# Side-chain choices for a nanobody against ThiS

How can a binder cover a surface where nonpolar side chains lie next to acidic ones? It has to shield the former from water without leaving the latter short of polar partners. This is the problem posed by the sulfur carrier protein ThiS from Ruminococcus, at a site formed mostly by strands and loops. The binder is a nanobody of 120 residues. All structures and binding effects described here are computed, not measured.

Target sequence: MQVNGVSIPLEKPQTLLEFLNEKGYNLHRIAVERNEKIEAKEDYATIILQDSDVIEIVSFMGGGAC

Starting nanobody: QVQLVESGGGLVQPGGSLRLSCAASGFTISSYIMTWVRQAPGKGPEWIAVIFRRGAIYRTDSTKGRFTISRDNAKNTLYLQMTSLKPEDTALYYCAKLDHIDYRHQKEYRGPGTQVTVSS

Backbone model:
């Protein structure tokens, strides 16, 4: 599985919701693109992650780059 | 040197339309996740729209589909088409480049913004 351009092994079956929670994302302040599709927050709990998935996650945080 | 310069803001009457532009230099916009963000006086930033590297688009529900993000890769320019503008849309609008340091961490580079004022 790839997340934000990084290869992440999928060690166990898990939902998108479980993955996001384990990684500490604030579910109210993110957008998730999975396999070129924006996934609705209502669907996170029902999407079973696959080894072939390509995921990009954006966190809507306060500004400031450096 | 990364630069983002927004333009196209101004004073507009309710119901009007504006197209904001974000000219990028120092990087290729299609290689990064790009966003439009607004900040109204006394409010925190609100992410309006995101265009992912492969072209998928996220839009905030708060604008009810009135705002459309797009990009022209040949001109290295990001756009926000705004229609049916309301006084509540009055804010500083800026574009941002998102850079992932690793799979969990991101940094934001943003421009100075362009002011949009919707008033009679």
């Amino acid at each position: 599985m790839q997340v934000n351009g990084v290869s992440i092994p999928l060690e166990k079956p898990q939902t998108l919701l479980e993955f996001l929670n384990e990684k500490g994302y604030n579910l109210h302040r993110i957008a998730v693109e999975r396999n070129e599709k924006i996934e609705a927050k209502e669907d996170y709990a029902t999407i079973i992650l696959q080894d072939s998935d390509v995921i990009e996650i954006v966190s809507f945080m306060g500004g400031g780059a450096c | 040197q990364v630069q983002l310069v927004e333009s196209g803001g101004g004073l507009v009457q309710p119901g009007g339309s504006l197209r904001l532009s974000c000219a990028a230099s120092g990087f290729t916009i299609s290689s990064y996740i790009m966003t439009w963000v607004r900040q109204a006086p006394g409010k925190g930033p609100e992410w309006i729209a995101v265009i992912f590297r492969r072209g998928a688009i996220y839009r905030t529900d708060s604008t009810k589909g009135r705002f459309t993000i797009s990009r022209d890769n040949a001109k290295n320019t990001l756009y926000l088409q705004m229609t049916s503008l309301k006084p509540e849309d009055t804010a500083l609008y800026y574009c941002a480049k998102l850079d992932h340091i690793d799979y969990r961490h991101q940094k934001e580079y943003r421009g100075p913004g362009t002011q949009v004022t919707v008033s009679s």

Numbering runs sequentially along each chain and follows no antibody scheme. Each round makes one change to the template, meaning the best design so far, and is judged against it.

## Round 1: R104H

Binder Arg104, in CDR3, rests against target Lys23 and hydrogen-bonds to its backbone. Do the predictions support including R104H in affinity maturation?

Result: It is optional, as predicted binding seems unaffected. His104 keeps the interactions with Lys23 and adds contact with target Tyr25, while binder Trp47 loses touch with target Met61. A backbone hydrogen bond apparently does not require arginine. The template stays as it is.

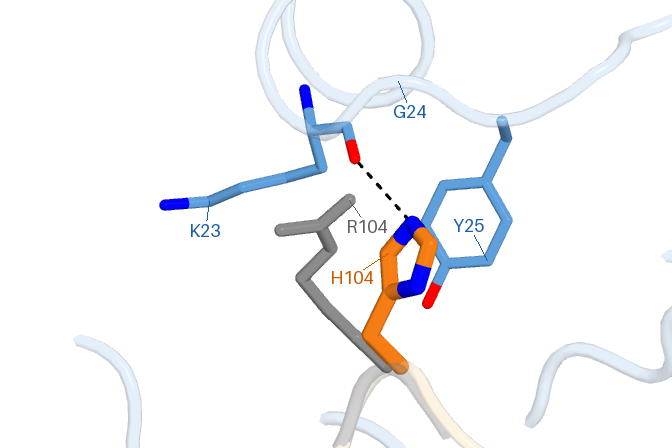
R104H, with the old side chain in gray, the new one in orange, and target Lys23, Gly24 and Tyr25 in blue. Dashes in these pictures mark polar contacts in a single prediction; the text follows the consensus of the predictions, so the two can differ.

## Round 2: I33W

Binder Ile33, in CDR1, lies against Glu56 and Val58 on a target strand. In which direction does predicted binding move with I33W?

Result: Downward. Trp33 retains those partners, reaches target Asn4 and hydrogen-bonds to Glu56. However, binder Trp47 and Leu98 lose contact with target Met61 and Val58, respectively, and binder Arg104 loses its bond to the target Lys23 backbone. The bulky indole probably makes its own contacts at the expense of the surrounding fit. Ile33 stays.

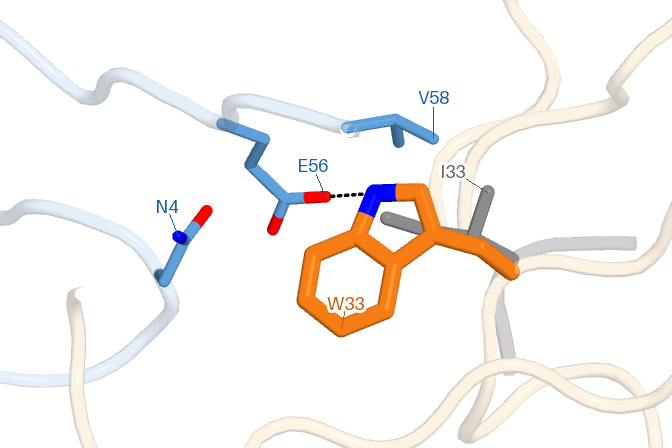
I33W with target Asn4, Glu56 and Val58.

## Round 3: H100F

Binder His100, in CDR3, touches target Asn4 and forms hydrogen bonds with it and with the backbone of target Ile57. Is it true that H100F would leave binding unaffected?

Result: No, binding is predicted to rise. Phe100 still lies against Asn4 but gives up the hydrogen bonds. Binder Arg53 gains packing against target Glu56, binder Arg54 now touches target Val54 and bonds to its backbone, and binder Ala56 loses contact with target Glu33.

A buried polar group must shed its water, so histidine's bonds may barely repay that cost. The adjustments in CDR2 could also contribute. H100F enters the template.

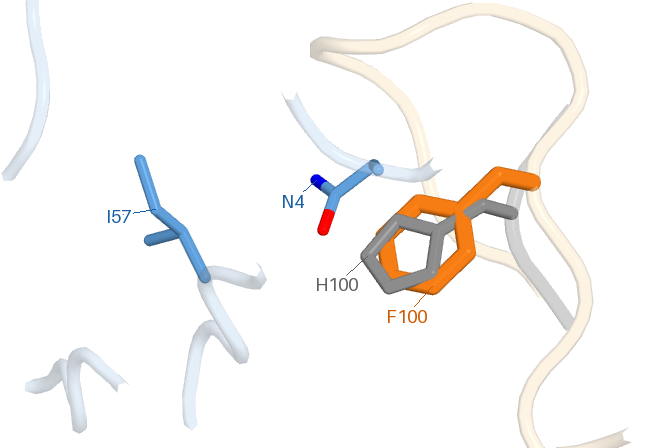
H100F with target Asn4 and Ile57.

## Round 4: F52H

Binder Phe52, in CDR2, spans target Ala31, Glu33, Ile38, Glu56 and Val58. Is F52H predicted to be favourable or unfavourable for binding?

Result: Unfavourable. His52 touches the glutamates and hydrogen-bonds to Glu56, but no longer reaches Ala31, Ile38 or Val58. Binder Arg104 also trades a bond to the target Gly24 backbone for contact with target Lys23. The likely cost is the lost nonpolar packing, which the smaller, more polar ring does not replace. Phe52 stays.

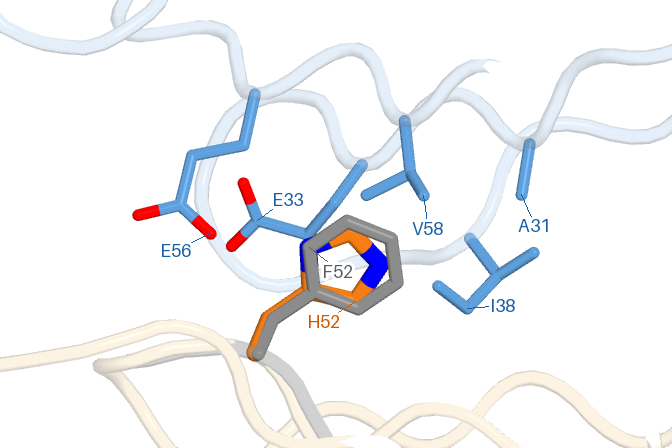
F52H with target Ala31, Glu33, Ile38, Glu56 and Val58.

## Round 5: I57E

Binder Ile57, in CDR2, only grazes target Ile38. Do the predictions recommend taking I57E forward?

Result: No, it is expected to undermine binding. Glu57 is just as marginal to the interface, so the contacts do not explain the drop. One possibility is that added negative charge is unwelcome on a loop facing the target's glutamates. The template keeps Ile57.

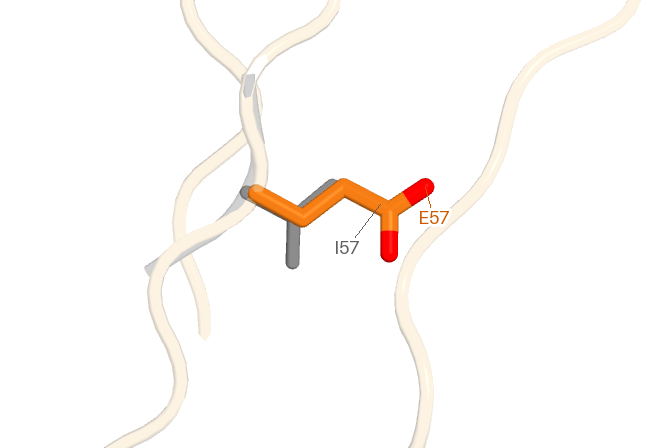
I57E, with no target residue near enough to be drawn.

## Round 6: R104Y

In the current template, binder Arg104 leans on target Tyr25 and hydrogen-bonds to the backbone of target Lys23 and Gly24. Which way does modelled binding move with R104Y?

Result: Nowhere; it stays about flat. Tyr104 preserves the Gly24 bond and the Tyr25 contact. The Lys23 bond disappears, as does the bond from binder Arg54 to the target Val54 backbone. With histidine and tyrosine both tolerated, position 104 seems not to need a positive charge. The template is unchanged.

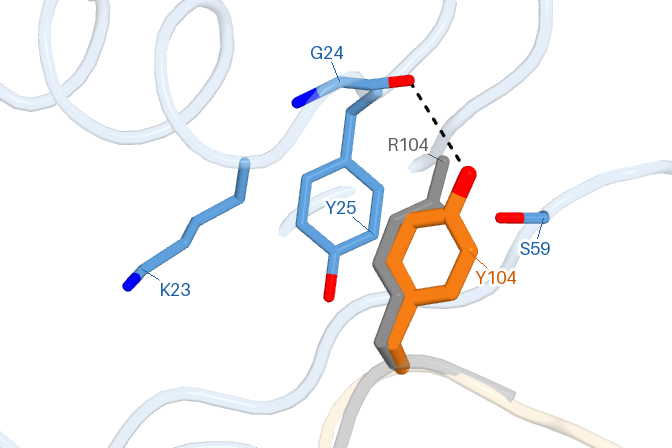
R104Y with target Lys23, Gly24, Tyr25 and Ser59.

## Round 7: R54N

Binder Arg54, in CDR2, forms a salt bridge with target Glu33, lies against target Glu36 and Val54, and bonds to the backbone of that valine. Would R54N leave binding as it is?

Result: No, predicted binding drops sharply. Asn54 hydrogen-bonds to Glu33 and the Glu36 backbone, but the salt bridge and the valine contacts are gone. Binder Arg53 loses packing against target Glu56, while binder Phe100 gains contact with target Ile57. A short, neutral amide seems a poor substitute for a long cation beside these acidic residues. Arg54 stays.

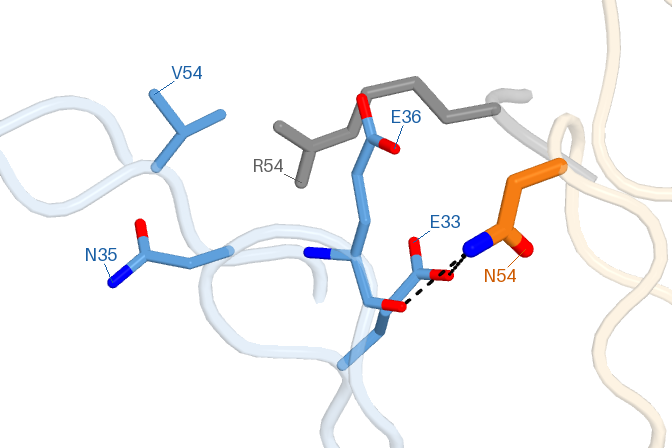
R54N with target Glu33, Asn35, Glu36 and Val54.

## Round 8: R54Y

An aromatic ring now replaces the same binder arginine, the partner of target Glu33, Glu36 and Val54. Is R54Y favourable or unfavourable for computed binding?

Result: Strongly unfavourable. Tyr54 retains only the contact with Glu36. Farther away, binder Arg104 touches target Lys23 and lets go of the target Gly24 backbone. Size alone does not appear to be enough: tyrosine is large, but its rigid ring offers no charge to pair with Glu33. The template keeps arginine.

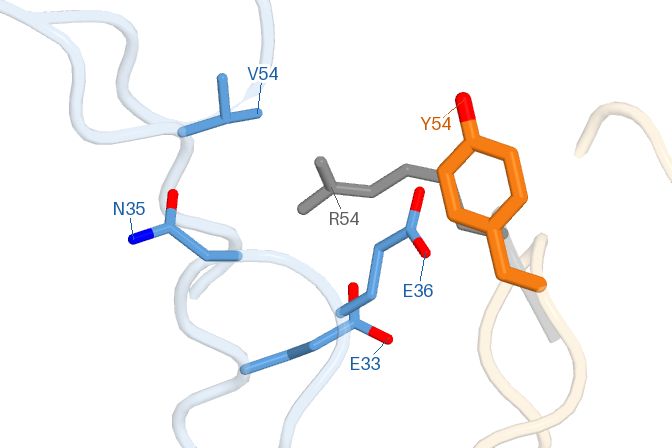
R54Y with target Glu33, Asn35, Glu36 and Val54.

## Round 9: R54M

Methionine is flexible and unbranched, like the stem of binder Arg54, the residue that pairs with target Glu33 and touches target Glu36 and Val54. Should R54M be carried into affinity maturation?

Result: No, it is predicted to weaken binding. Met54 touches only Glu36. The penalty is smaller than with asparagine or tyrosine, perhaps because a long, pliable chain fits the space more easily. All three replacements lose the salt bridge, which points to charge as the shared deficit. Arg54 remains.

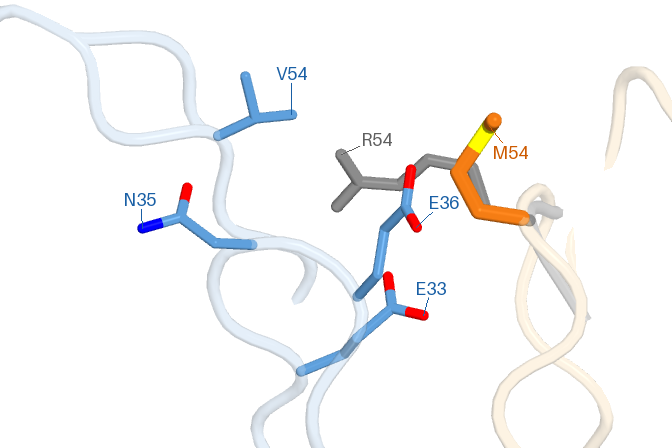
R54M with target Glu33, Asn35, Glu36 and Val54.

## Round 10: Y103F

Binder Tyr103, in CDR3, nestles among target Val3, Val6, Ile8 and Lys23, while its own backbone hydrogen-bonds to target Asn4 and Tyr25. Where does Y103F take predicted binding?

Result: It stays essentially level. Phe103 reproduces all these interactions, though binder Phe52 slips away from target Ala31. The ring and main chain appear to do the work, leaving the hydroxyl dispensable. The template retains Tyr103.

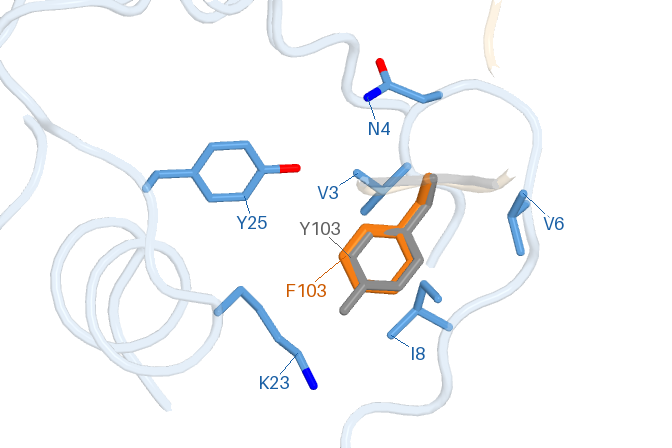
Y103F with target Val3, Asn4, Val6, Ile8, Lys23 and Tyr25.

## Round 11: V50K

In this template, binder Val50 of CDR2 makes only glancing contact with target Val58 and Phe60. Is it true that V50K would make no difference to binding?

Result: No, binding is expected to fall steeply. Lys50 makes fuller contact with Val58 and Phe60, while binder Phe52 loses target Ala31. More contact need not help when the chemistry is mismatched. Lysine probably has to bury its charge against nonpolar groups, with no salt bridge in compensation. Val50 stays.

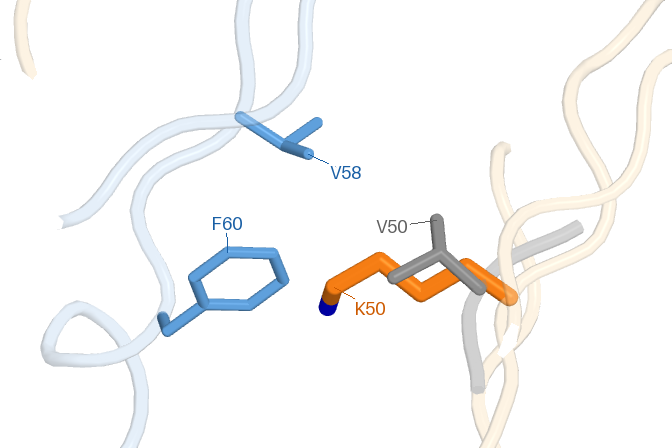
V50K with target Val58 and Phe60.

## Round 12: S31N

Binder Ser31, in CDR1, has no lasting contact with the target. Is S31N predicted to help or hinder binding?

Result: Neither; it looks neutral. Asn31 finds no regular partner either. Exchanging small polar residues outside the contact surface presumably alters little, and the template keeps Ser31.

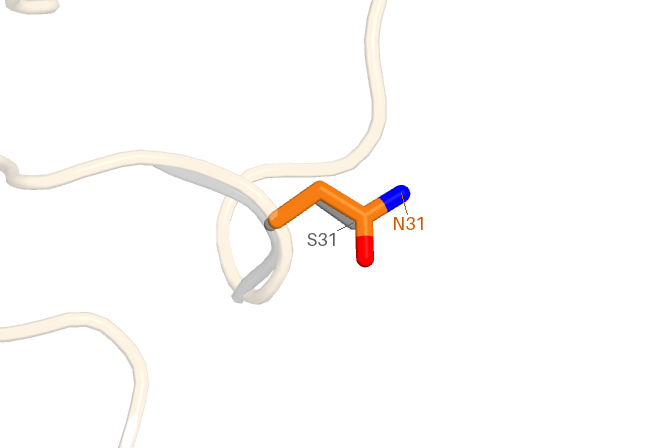
S31N, with no target residue close enough to appear.

## Round 13: E108M

Binder Glu108, in CDR3, does not consistently touch the target. Do the predictions argue for taking E108M forward?

Result: Yes, it is expected to boost binding. Met108 has no persistent target contact either, although binder framework residue Thr60 now meets target Phe60. Direct contacts at position 108 therefore do not explain the gain. Removing a negative charge may ease the approach to an acidic target, or CDR3 may settle differently. E108M joins H100F in the template.

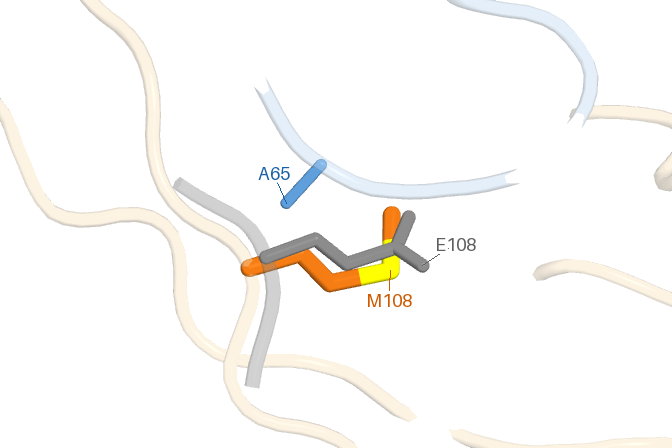
E108M with target Ala65.

## Round 14: Y58H

Binder Tyr58, in CDR2, sits against target Ala31, Ile38 and Phe60. In which direction does computed binding move with Y58H?

Result: Upward. His58 keeps Ala31 and Phe60, gives up Ile38, and hydrogen-bonds to the backbone of target Cys66. Binder Thr60 gains contact with target Ala65 and Cys66, and the backbone of binder Arg53 bonds to target Glu56. The smaller polar ring may let the target's C-terminal tail settle against the nanobody. Y58H enters the template.

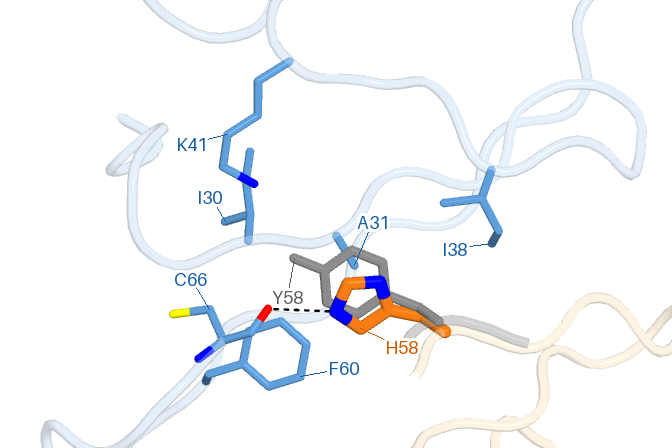
Y58H with target Ile30, Ala31, Ile38, Lys41, Phe60 and Cys66.

## Round 15: R54N

In the updated template, binder Arg54 still pairs with target Glu33, touches target Glu36 and Val54, and bonds to the valine's backbone. Would R54N leave binding unaffected in this setting?

Result: No, predicted binding again drops sharply. Asn54 touches Glu36 and hydrogen-bonds to its backbone and to Glu33, but forms no salt bridge. Binder Val50 loses target Val58, and binder Arg53 loses its packing and backbone bond with target Glu56. The intervening changes do not seem to relieve the need for arginine's charge and reach, so Arg54 stays.

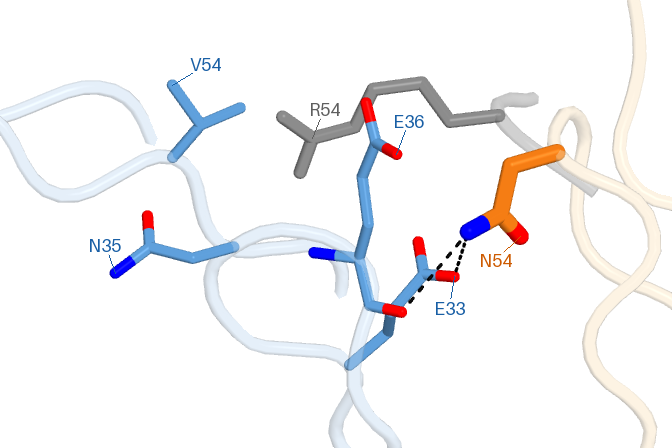
R54N with target Glu33, Asn35, Glu36 and Val54.

## Round 16: I33W

Binder Ile33 still rests on target Glu56 and Val58. On this template, is I33W favourable or unfavourable for predicted binding?

Result: Strongly unfavourable. Trp33 keeps those contacts and hydrogen-bonds to Glu56. Binder Phe100 gains contact with target Val58, but binder Trp47 loses it, and binder Arg53 loses its packing and backbone bond with Glu56. As in round 2, the large ring seems to disturb the fit elsewhere. Ile33 remains.

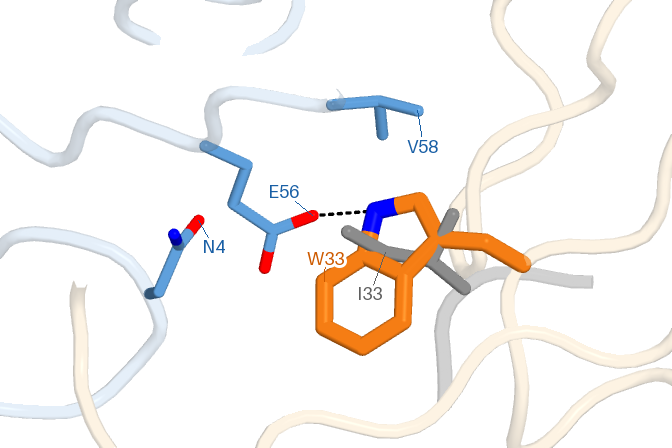
I33W with target Asn4, Glu56 and Val58.

## The resulting design

The best design overall carries H100F, E108M and Y58H. It is predicted to bind far better than the starting nanobody, and its interface is modelled with confidence.

Final sequence: QVQLVESGGGLVQPGGSLRLSCAASGFTISSYIMTWVRQAPGKGPEWIAVIFRRGAIHRTDSTKGRFTISRDNAKNTLYLQMTSLKPEDTALYYCAKLDFIDYRHQKMYRGPGTQVTVSS

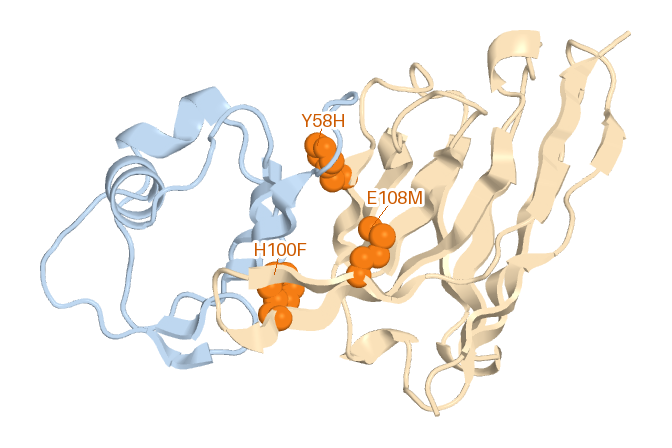
The whole final complex, with the target in pale blue, the binder in pale orange, and the side chains that differ from the start as orange spheres.

## What this target wants from a binder

At the acidic part of the site, the predictions favour long, positively charged side chains. Binder Arg54 pairs with target Glu33, and every neutral replacement tried fares worse. Binder Arg53 pairs similarly with target Glu56, though no round tests it.

Across the target's strands, the models favour nonpolar side chains of suitable size: binder Ile33, Val50 and Phe52, which gather around target Val58 along with the untested binder Trp47 and Leu98. In CDR3, they prefer phenylalanine to histidine at position 100 and accept either tyrosine or phenylalanine at 103. Histidine is preferred to tyrosine at binder position 58, where it reaches the target's tail, and methionine to glutamate at 108. Binder positions 31 and 104 tolerate the alternatives tried.

On the binder, the predictions argue against removing the charge at 54, placing lysine at 50 or glutamate at 57, crowding 33 with tryptophan, or making the ring at 52 smaller and more polar. Several of these changes add a hydrogen bond yet lower predicted binding, so a new bond has to be weighed against the packing and charge pairing it displaces.